# Reading mutations in a minibinder for holo-[acyl-carrier-protein] synthase

The target is holo-[acyl-carrier-protein] synthase from Actinomycetes.

Target sequence: MAIVGVGVDLVVVSRFTATLERTPALATRLFTDREQAGSPSSVAGRFAAKEAIAKALGAPGDLAWTDAEVHKTDVGQPWFHVTGTVAARARALGVERFHLSISHDGDFVTAMVVAEGSSPSHDLPSPYESPSDLPNEFDWGTQ

Starting binder: SILEKILSILNKLIEKTNLPEELKEAIKQFVREALEEYLKEAETMSDIRIPIAEVLVRADEKYGVDLGMNRMTEITMHYLQ

Modelled complex:
Amino acid sequence: MAIVGVGVDLVVVSRFTATLERTPALATRLFTDREQAGSPSSVAGRFAAKEAIAKALGAPGDLAWTDAEVHKTDVGQPWFHVTGTVAARARALGVERFHLSISHDGDFVTAMVVAEGSSPSHDLPSPYESPSDLPNEFDWGTQ
Amino acid sequence: SILEKILSILNKLIEKTNLPEELKEAIKQFVREALEEYLKEAETMSDIRIPIAEVLVRADEKYGVDLGMNRMTEITMHYLQ
Repeated sequence: MAIVGVGVDLVVVSRFTATLERTPALATRLFTDREQAGSPSSVAGRFAAKEAIAKALGAPGDLAWTDAEVHKTDVGQPWFHVTGTVAARARALGVERFHLSISHDGDFVTAMVVAEGSSPSHDLPSPYESPSDLPNEFDWGTQ
Repeated sequence: SILEKILSILNKLIEKTNLPEELKEAIKQFVREALEEYLKEAETMSDIRIPIAEVLVRADEKYGVDLGMNRMTEITMHYLQ
């Protein structure tokens, strides 16, 4: 097993919450109904998790946010239920498992994702090369 | 500027739609004005990904145009390291 990708995200809870209040339609595009439950800090944590998994998958522009649904085990450990566009991307990259951790401190929440699979993709482009214009496939280095 | 880099990317997405040119120009103007407004209210430039998603959702609400609302992660990771 090898690390295919890693992603981390940091979210300011109060700022994210204010954005959802200003633009309620954003919440329905980012979250399933069950993901909208709980405190503002919990909701922001799920957003951070969705950002982190997108980064671990090379941040393609076509991932549906609700295709990486954040759940908790009986002991409160977060995990992803992965479907649709996210599952397809994970399969294309050889990802077999995601590891998720979410941490809260004050007005901040962070999430870290490790995508684990068969072997690291060396087909990811170097971050030192010029990127192509969208909507071409995303070029992301192996860092 | 980071703003103009983001706008260049979003404008290319708008140009690839099959919409009439007059509507494409209206959407481009809407996106520019909305993004400028949201970034003006930001206390720091470190968290601009959320304004991008917000603008894409607002454009979809107003014009029914799907510009790939998931683009904010791609833009921030690819262009705004």

Every structure and outcome here is a computer prediction, with no laboratory measurement behind it.

## 1. Arg58 to Lys

Changing Arg58 to Lys in binder helix 3 is predicted to be tolerated. Both side chains are long and positive, and both rest against the target's Thr23. The starting design remains the parent sequence.

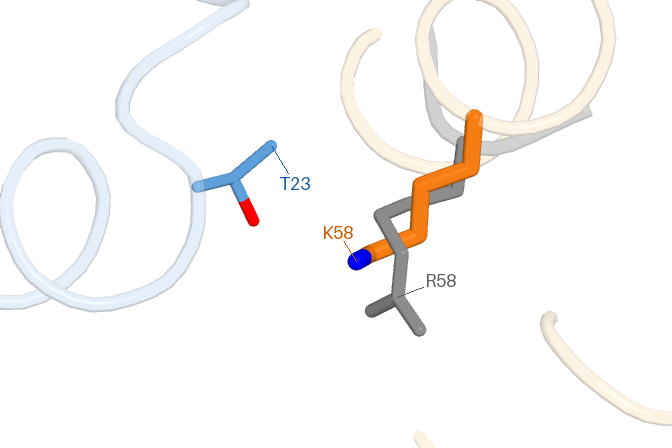
Arg58 to Lys beside target Thr23, with the old side chain gray, the new one orange and target residues blue. These views use one predicted model apiece and draw its polar contacts as dashes; only those that persist from model to model count as bonds in the text.

## 2. Thr73 to Val

With Thr73 to Val in helix 4, predicted binding is unchanged. Valine lacks the hydroxyl that hydrogen-bonds to target Glu51 and leans on target Trp65 instead, which may compensate. The mutation is not kept.

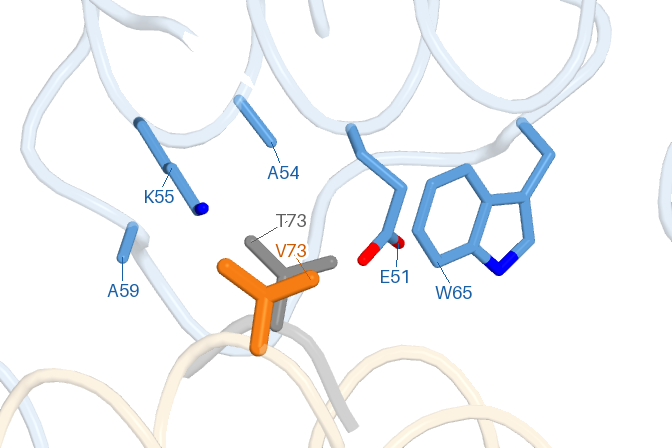
Thr73 to Val with target Glu51 and Trp65.

## 3. Ile9 to Phe

Ile9 to Phe, in helix 1, is predicted to be harmless. Neither residue touches the target consistently, so the larger ring has little to contribute. Ile9 stays.

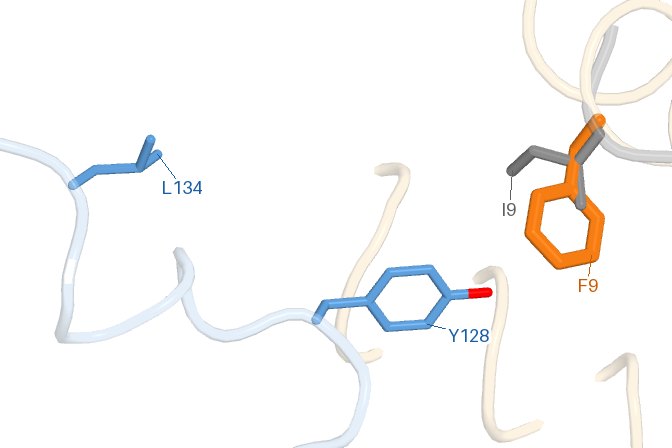
Ile9 to Phe with target Tyr128 and Leu134.

## 4. Glu41 to Asp and Glu74 to Ala

Together, Glu41 to Asp in helix 2 and Glu74 to Ala in helix 4 leave predicted binding about the same. As the binder shifts, position 41 goes from grazing target Arg22 to hydrogen-bonding target Arg15 through its own backbone. Ala74 only brushes target Gly61, where glutamate packed. Neither mutation is kept.

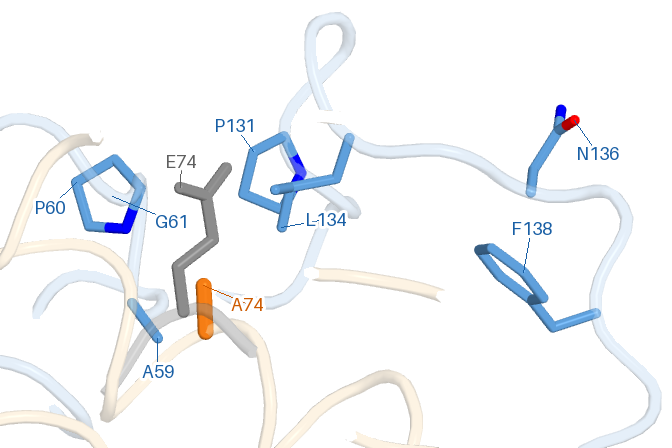
Glu74 to Ala with target Ala59, Gly61 and Leu134.

## 5. Ile50 to Arg and Asp60 to Asn

Ile50 to Arg and Asp60 to Asn, both in helix 3, are predicted to be severely damaging. The variant has no reliable placement on the target, so only the parent's contacts can guide us. Ile50 sits against target Phe16, Thr19 and Phe47, a largely nonpolar patch ill suited to a charge. Asp60 forms a salt bridge with target Arg29, which neutral asparagine cannot. Either change could be responsible, and both are dropped.

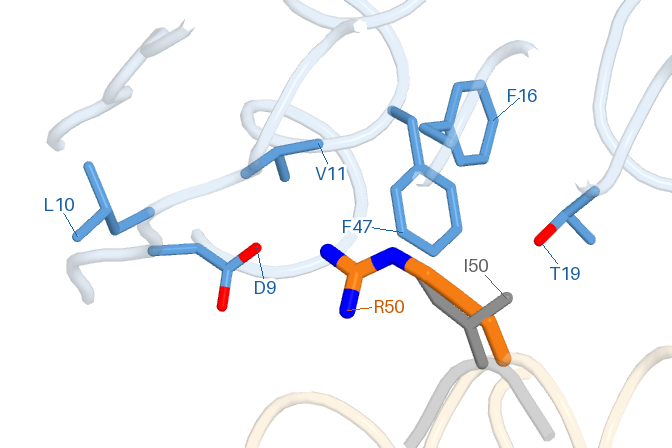
Ile50 to Arg with target Phe16, Thr19 and Phe47.

## 6. Met77 to Ala

Trimming Met77 to Ala in helix 4 is predicted to be tolerated. Methionine lies against target Lys55, Ala59 and Trp140, while alanine only skims Ala59. That packing appears dispensable, though the parent sequence retains Met77.

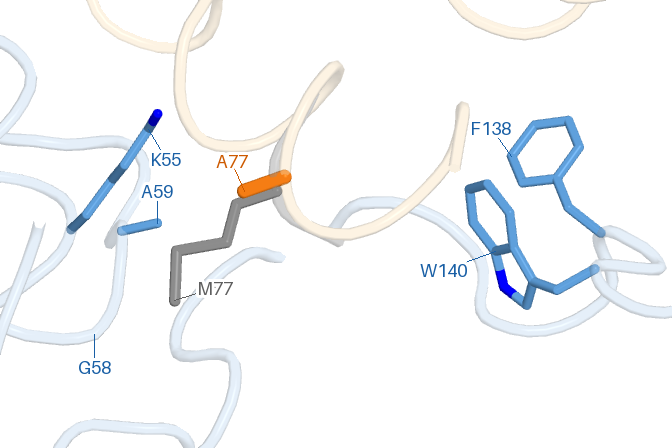
Met77 to Ala with target Lys55, Ala59 and Trp140.

## 7. Ala53 to Met

Ala53 to Met, in helix 3, is predicted to strengthen binding. Alanine hardly reaches target Leu26, whereas methionine extends to target Phe47 and Trp65, probably filling spare hydrophobic space.

The binder also shifts: its Arg58 now hydrogen-bonds to target Thr23 and the backbone of target Arg22, while its Asn70 loses hydrogen bonds to target Leu63 and Trp65. This variant becomes the parent sequence.

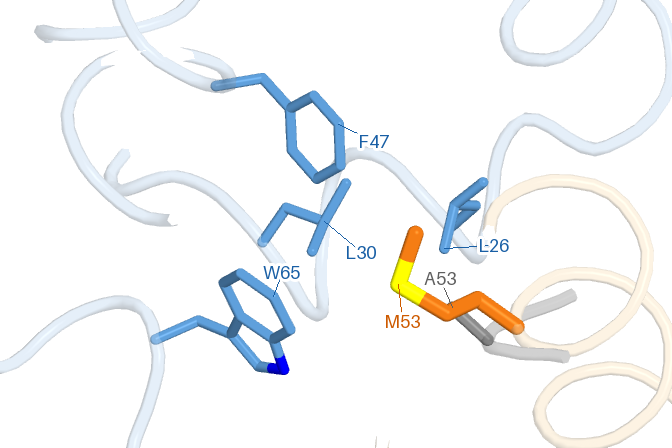
Ala53 to Met among target Leu26, Leu30, Phe47 and Trp65.

## 8. Gly68 to Gln

Predicted binding is unchanged by Gly68 to Gln, in the loop before helix 4. Neither residue makes a lasting target contact. The binder moves, gaining some interactions and losing others, and the parent sequence stands.

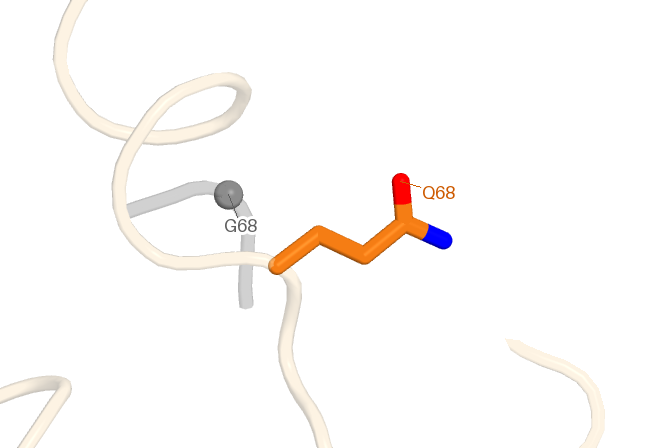
Gly68 to Gln, with the old binder laid onto the new pose and no target residue near enough to draw.

## 9. Glu74 to Arg

Reversing a charge in helix 4, Glu74 to Arg is predicted to be advantageous. Glutamate only packs against target Gly61. Arginine keeps that contact, adds target Trp65 and forms a salt bridge with target Glu51, so a positive charge seems to suit this acidic neighbor. The pose shifts too, with helix 1 now touching target Trp140. Arg74 joins Met53 in the parent sequence.

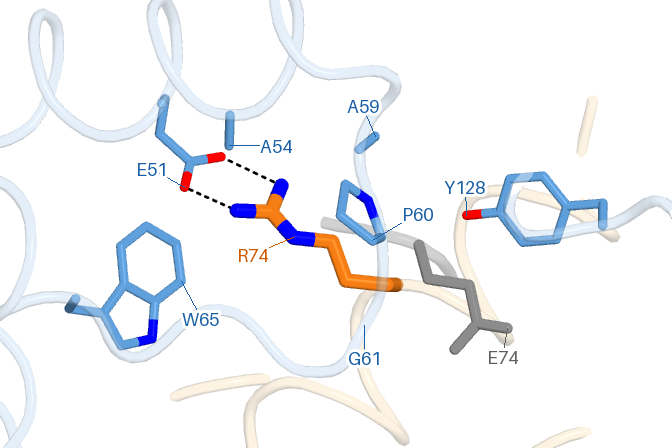
Glu74 to Arg with target Glu51, Gly61 and Trp65.

## 10. Arg58 to Ile

Arg58 to Ile, in helix 3, is predicted to weaken binding greatly. Isoleucine still touches target Thr23, but its side chain cannot hydrogen-bond to that residue or the backbone of target Arg22. The binder shifts, and its Tyr38 loses contact with Arg22.

Lysine was tolerated here in an earlier parent, before those hydrogen bonds formed. Both results fit a preference for a long, positive side chain. Arg58 stays.

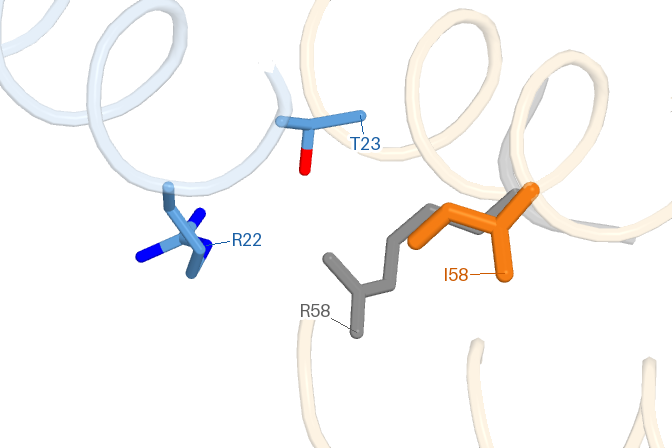
Arg58 to Ile with target Arg22 and Thr23.

## 11. Pro51 to Val and Gly68 to Gln

Combining Pro51 to Val in helix 3 with Gly68 to Gln in the following loop, the next variant has improved predicted binding. Neither position steadily touches the target before or after, so direct contacts do not explain it. Elsewhere, binder Glu43 gains a salt bridge with target Arg15, and helix 1 trades target Trp140 for Phe138.

Removing a proline could make helix 3 more regular. However, Val51 is never tried alone, and Gln68 was neutral in a different parent, so the credit belongs to the pair. Both enter the parent sequence.

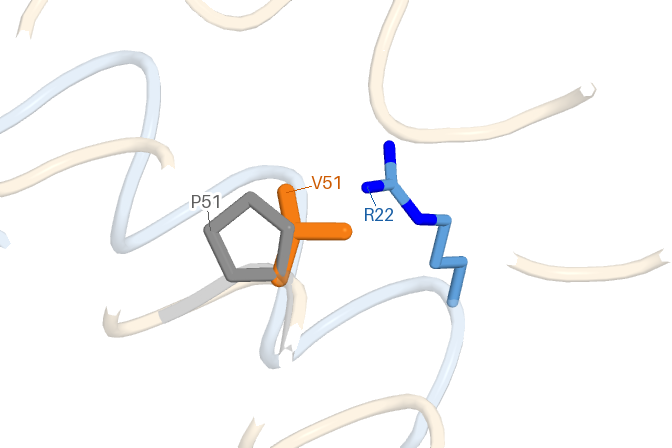
Pro51 to Val with target Arg22.

## 12. Arg71 to Asp

Arg71 to Asp, in helix 4, is predicted to be very harmful. Arginine hydrogen-bonds to the backbone of target Asp133, and its own backbone pairs with that of target Gly61. Aspartate retains only packing against Gly61, and in the shifted pose binder Arg74 loses its salt bridge with target Glu51. A short, negative side chain probably cannot hold helix 4 in the same place. The mutation is discarded.

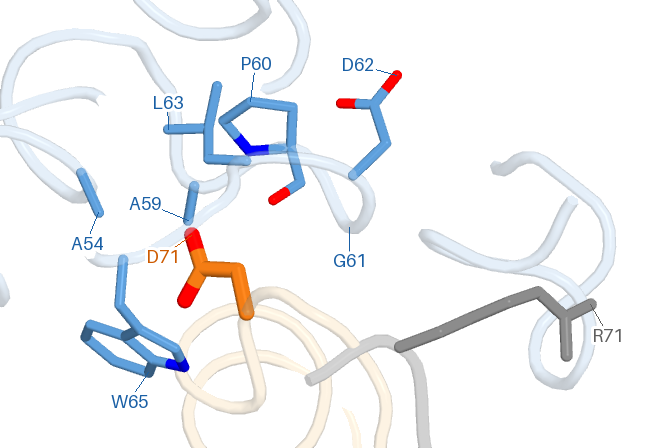
Arg71 to Asp near target Gly61 and Asp62, with the old binder laid onto the new pose.

## 13. Glu41 to Lys

Glu41 to Lys, in helix 2, is predicted to be harmless. It removes a salt bridge with target Arg22 and a backbone hydrogen bond to target Arg15, which lysine merely grazes. These contacts may be peripheral enough to spare. The parent sequence keeps Glu41.

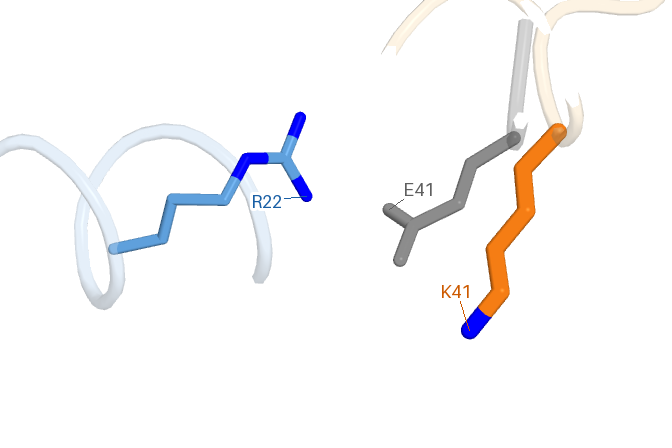
Glu41 to Lys with target Arg22.

## 14. Glu43 to Ala

In the loop before helix 3, Glu43 to Ala leaves predicted binding unchanged. Alanine gives up the packing and salt bridge with target Arg15, perhaps cheaply because binder Asp47 also pairs with that arginine. The mutation is not adopted.

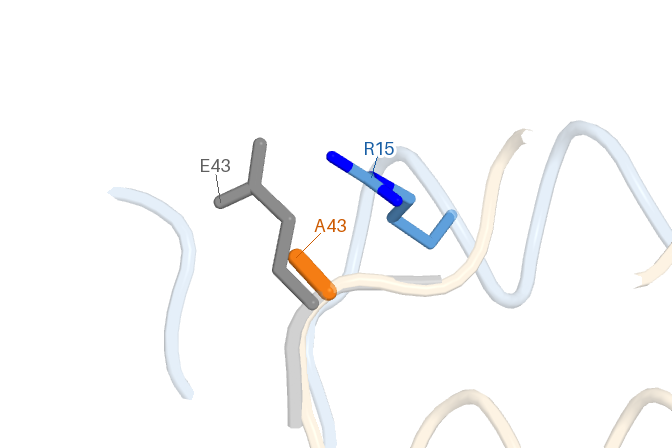
Glu43 to Ala with target Arg15.

## 15. Lys16 to Tyr and Arg71 to Ser

With Lys16 to Tyr in helix 1 and Arg71 to Ser in helix 4, predicted binding is sharply reduced. Tyrosine loses lysine's contact with target Glu137. Serine barely reaches target Gly61, the hydrogen bonds to Gly61 and Asp133 disappear, and the binder shifts. The aspartate variant makes losing Arg71 a plausible cause, but Tyr16 may contribute. Neither is kept.

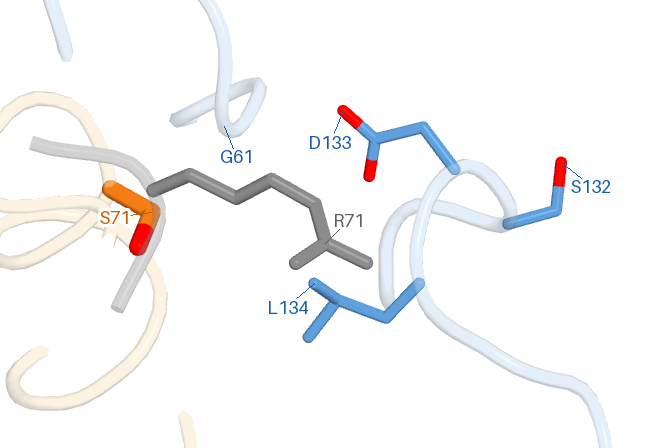
Arg71 to Ser with target Gly61 and Asp133.

## 16. Val57 to Phe

Enlarging Val57 to Phe in helix 3 is predicted to be tolerated. The ring keeps valine's contacts with target Ala25, Leu26 and Arg29 and adds Thr23, while binder Asp47 loses its salt bridge with target Arg15. The extra bulk fits without net benefit, so Val57 remains.

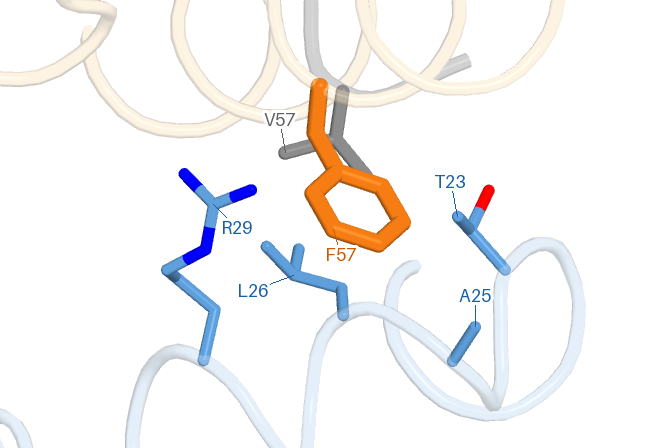
Val57 to Phe with target Thr23, Ala25, Leu26 and Arg29.

## 17. Arg74 to Met

Arg74 to Met, in helix 4, is predicted to be damaging. Methionine still packs against target Ala59 and adds Gly61, but cannot form the salt bridge with target Glu51. Since alanine, in a double mutant, did no better than the original glutamate, positive charge looks like the useful feature here. Arg74 is retained.

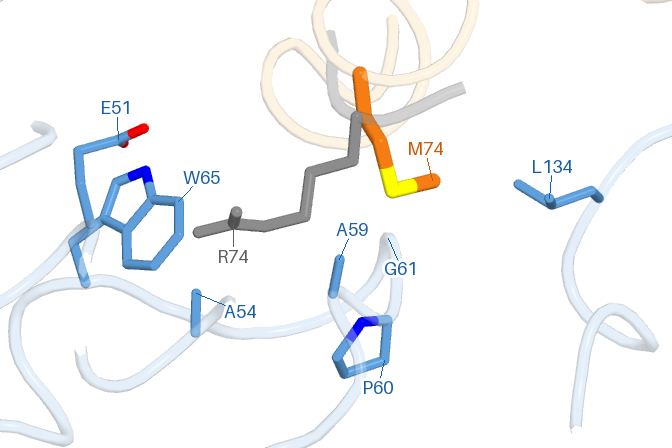
Arg74 to Met with target Glu51, Ala59 and Gly61.

## 18. Glu54 to Gly

Glu54 to Gly, in helix 3, is predicted to weaken binding. Glutamate packs against target Thr19, forms a salt bridge with Arg22 and hydrogen-bonds to Thr23. Glycine hardly touches this surface, and binder Arg58 also loses its hydrogen bond to Thr23. Glycine's flexibility may loosen the helix as well. The mutation is dropped.

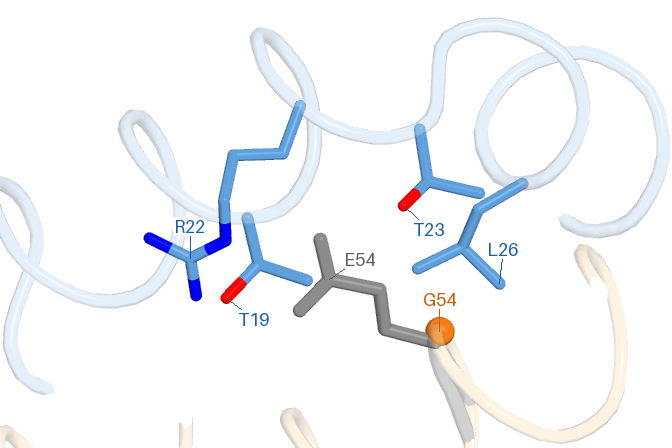
Glu54 to Gly with target Thr19, Arg22 and Thr23.

## What the predictions favor

The best design is variant 11, which carries Pro51 to Val, Ala53 to Met, Gly68 to Gln and Glu74 to Arg. Its predicted binding is far better than the starting design's, and its interface is modelled with confidence.

Final binder: SILEKILSILNKLIEKTNLPEELKEAIKQFVREALEEYLKEAETMSDIRIVIMEVLVRADEKYGVDLQMNRMTRITMHYLQ

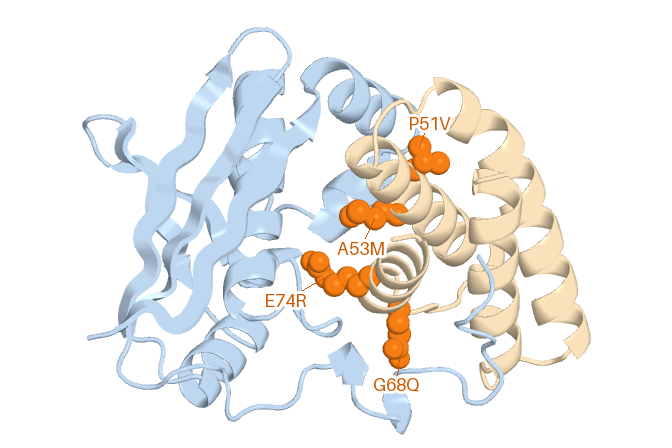
The final complex, with the target pale blue, the binder pale orange and side chains that differ from the start as orange spheres.

Binder helices 3 and 4 carry most of the interface. The predictions favor a hydrophobic center, with Met53 reaching target Leu26, Leu30, Phe47 and Trp65, and Ile50 against target Phe16, Thr19 and Phe47. Binder position 57 accepts either valine or phenylalanine.

Around that center, they favor an acidic residue at binder position 54 and a long, basic one at 58, both facing target Arg22 and Thr23. Helix 4 does best with arginine at 71, by target Gly61 and Asp133, and at 74, opposite target Glu51. Binder Arg49 also pairs with target Asp9 and Glu51, though its importance is untested. Val51 and Gln68 are favored together without steady target contact, while the salt bridges from binder positions 41 and 43 each appear optional.

The predictions argue against isoleucine at binder position 58, glycine at 54, a short side chain at 71 and loss of the positive charge at 74. They also warn against putting a charge at 50 while removing the one at 60.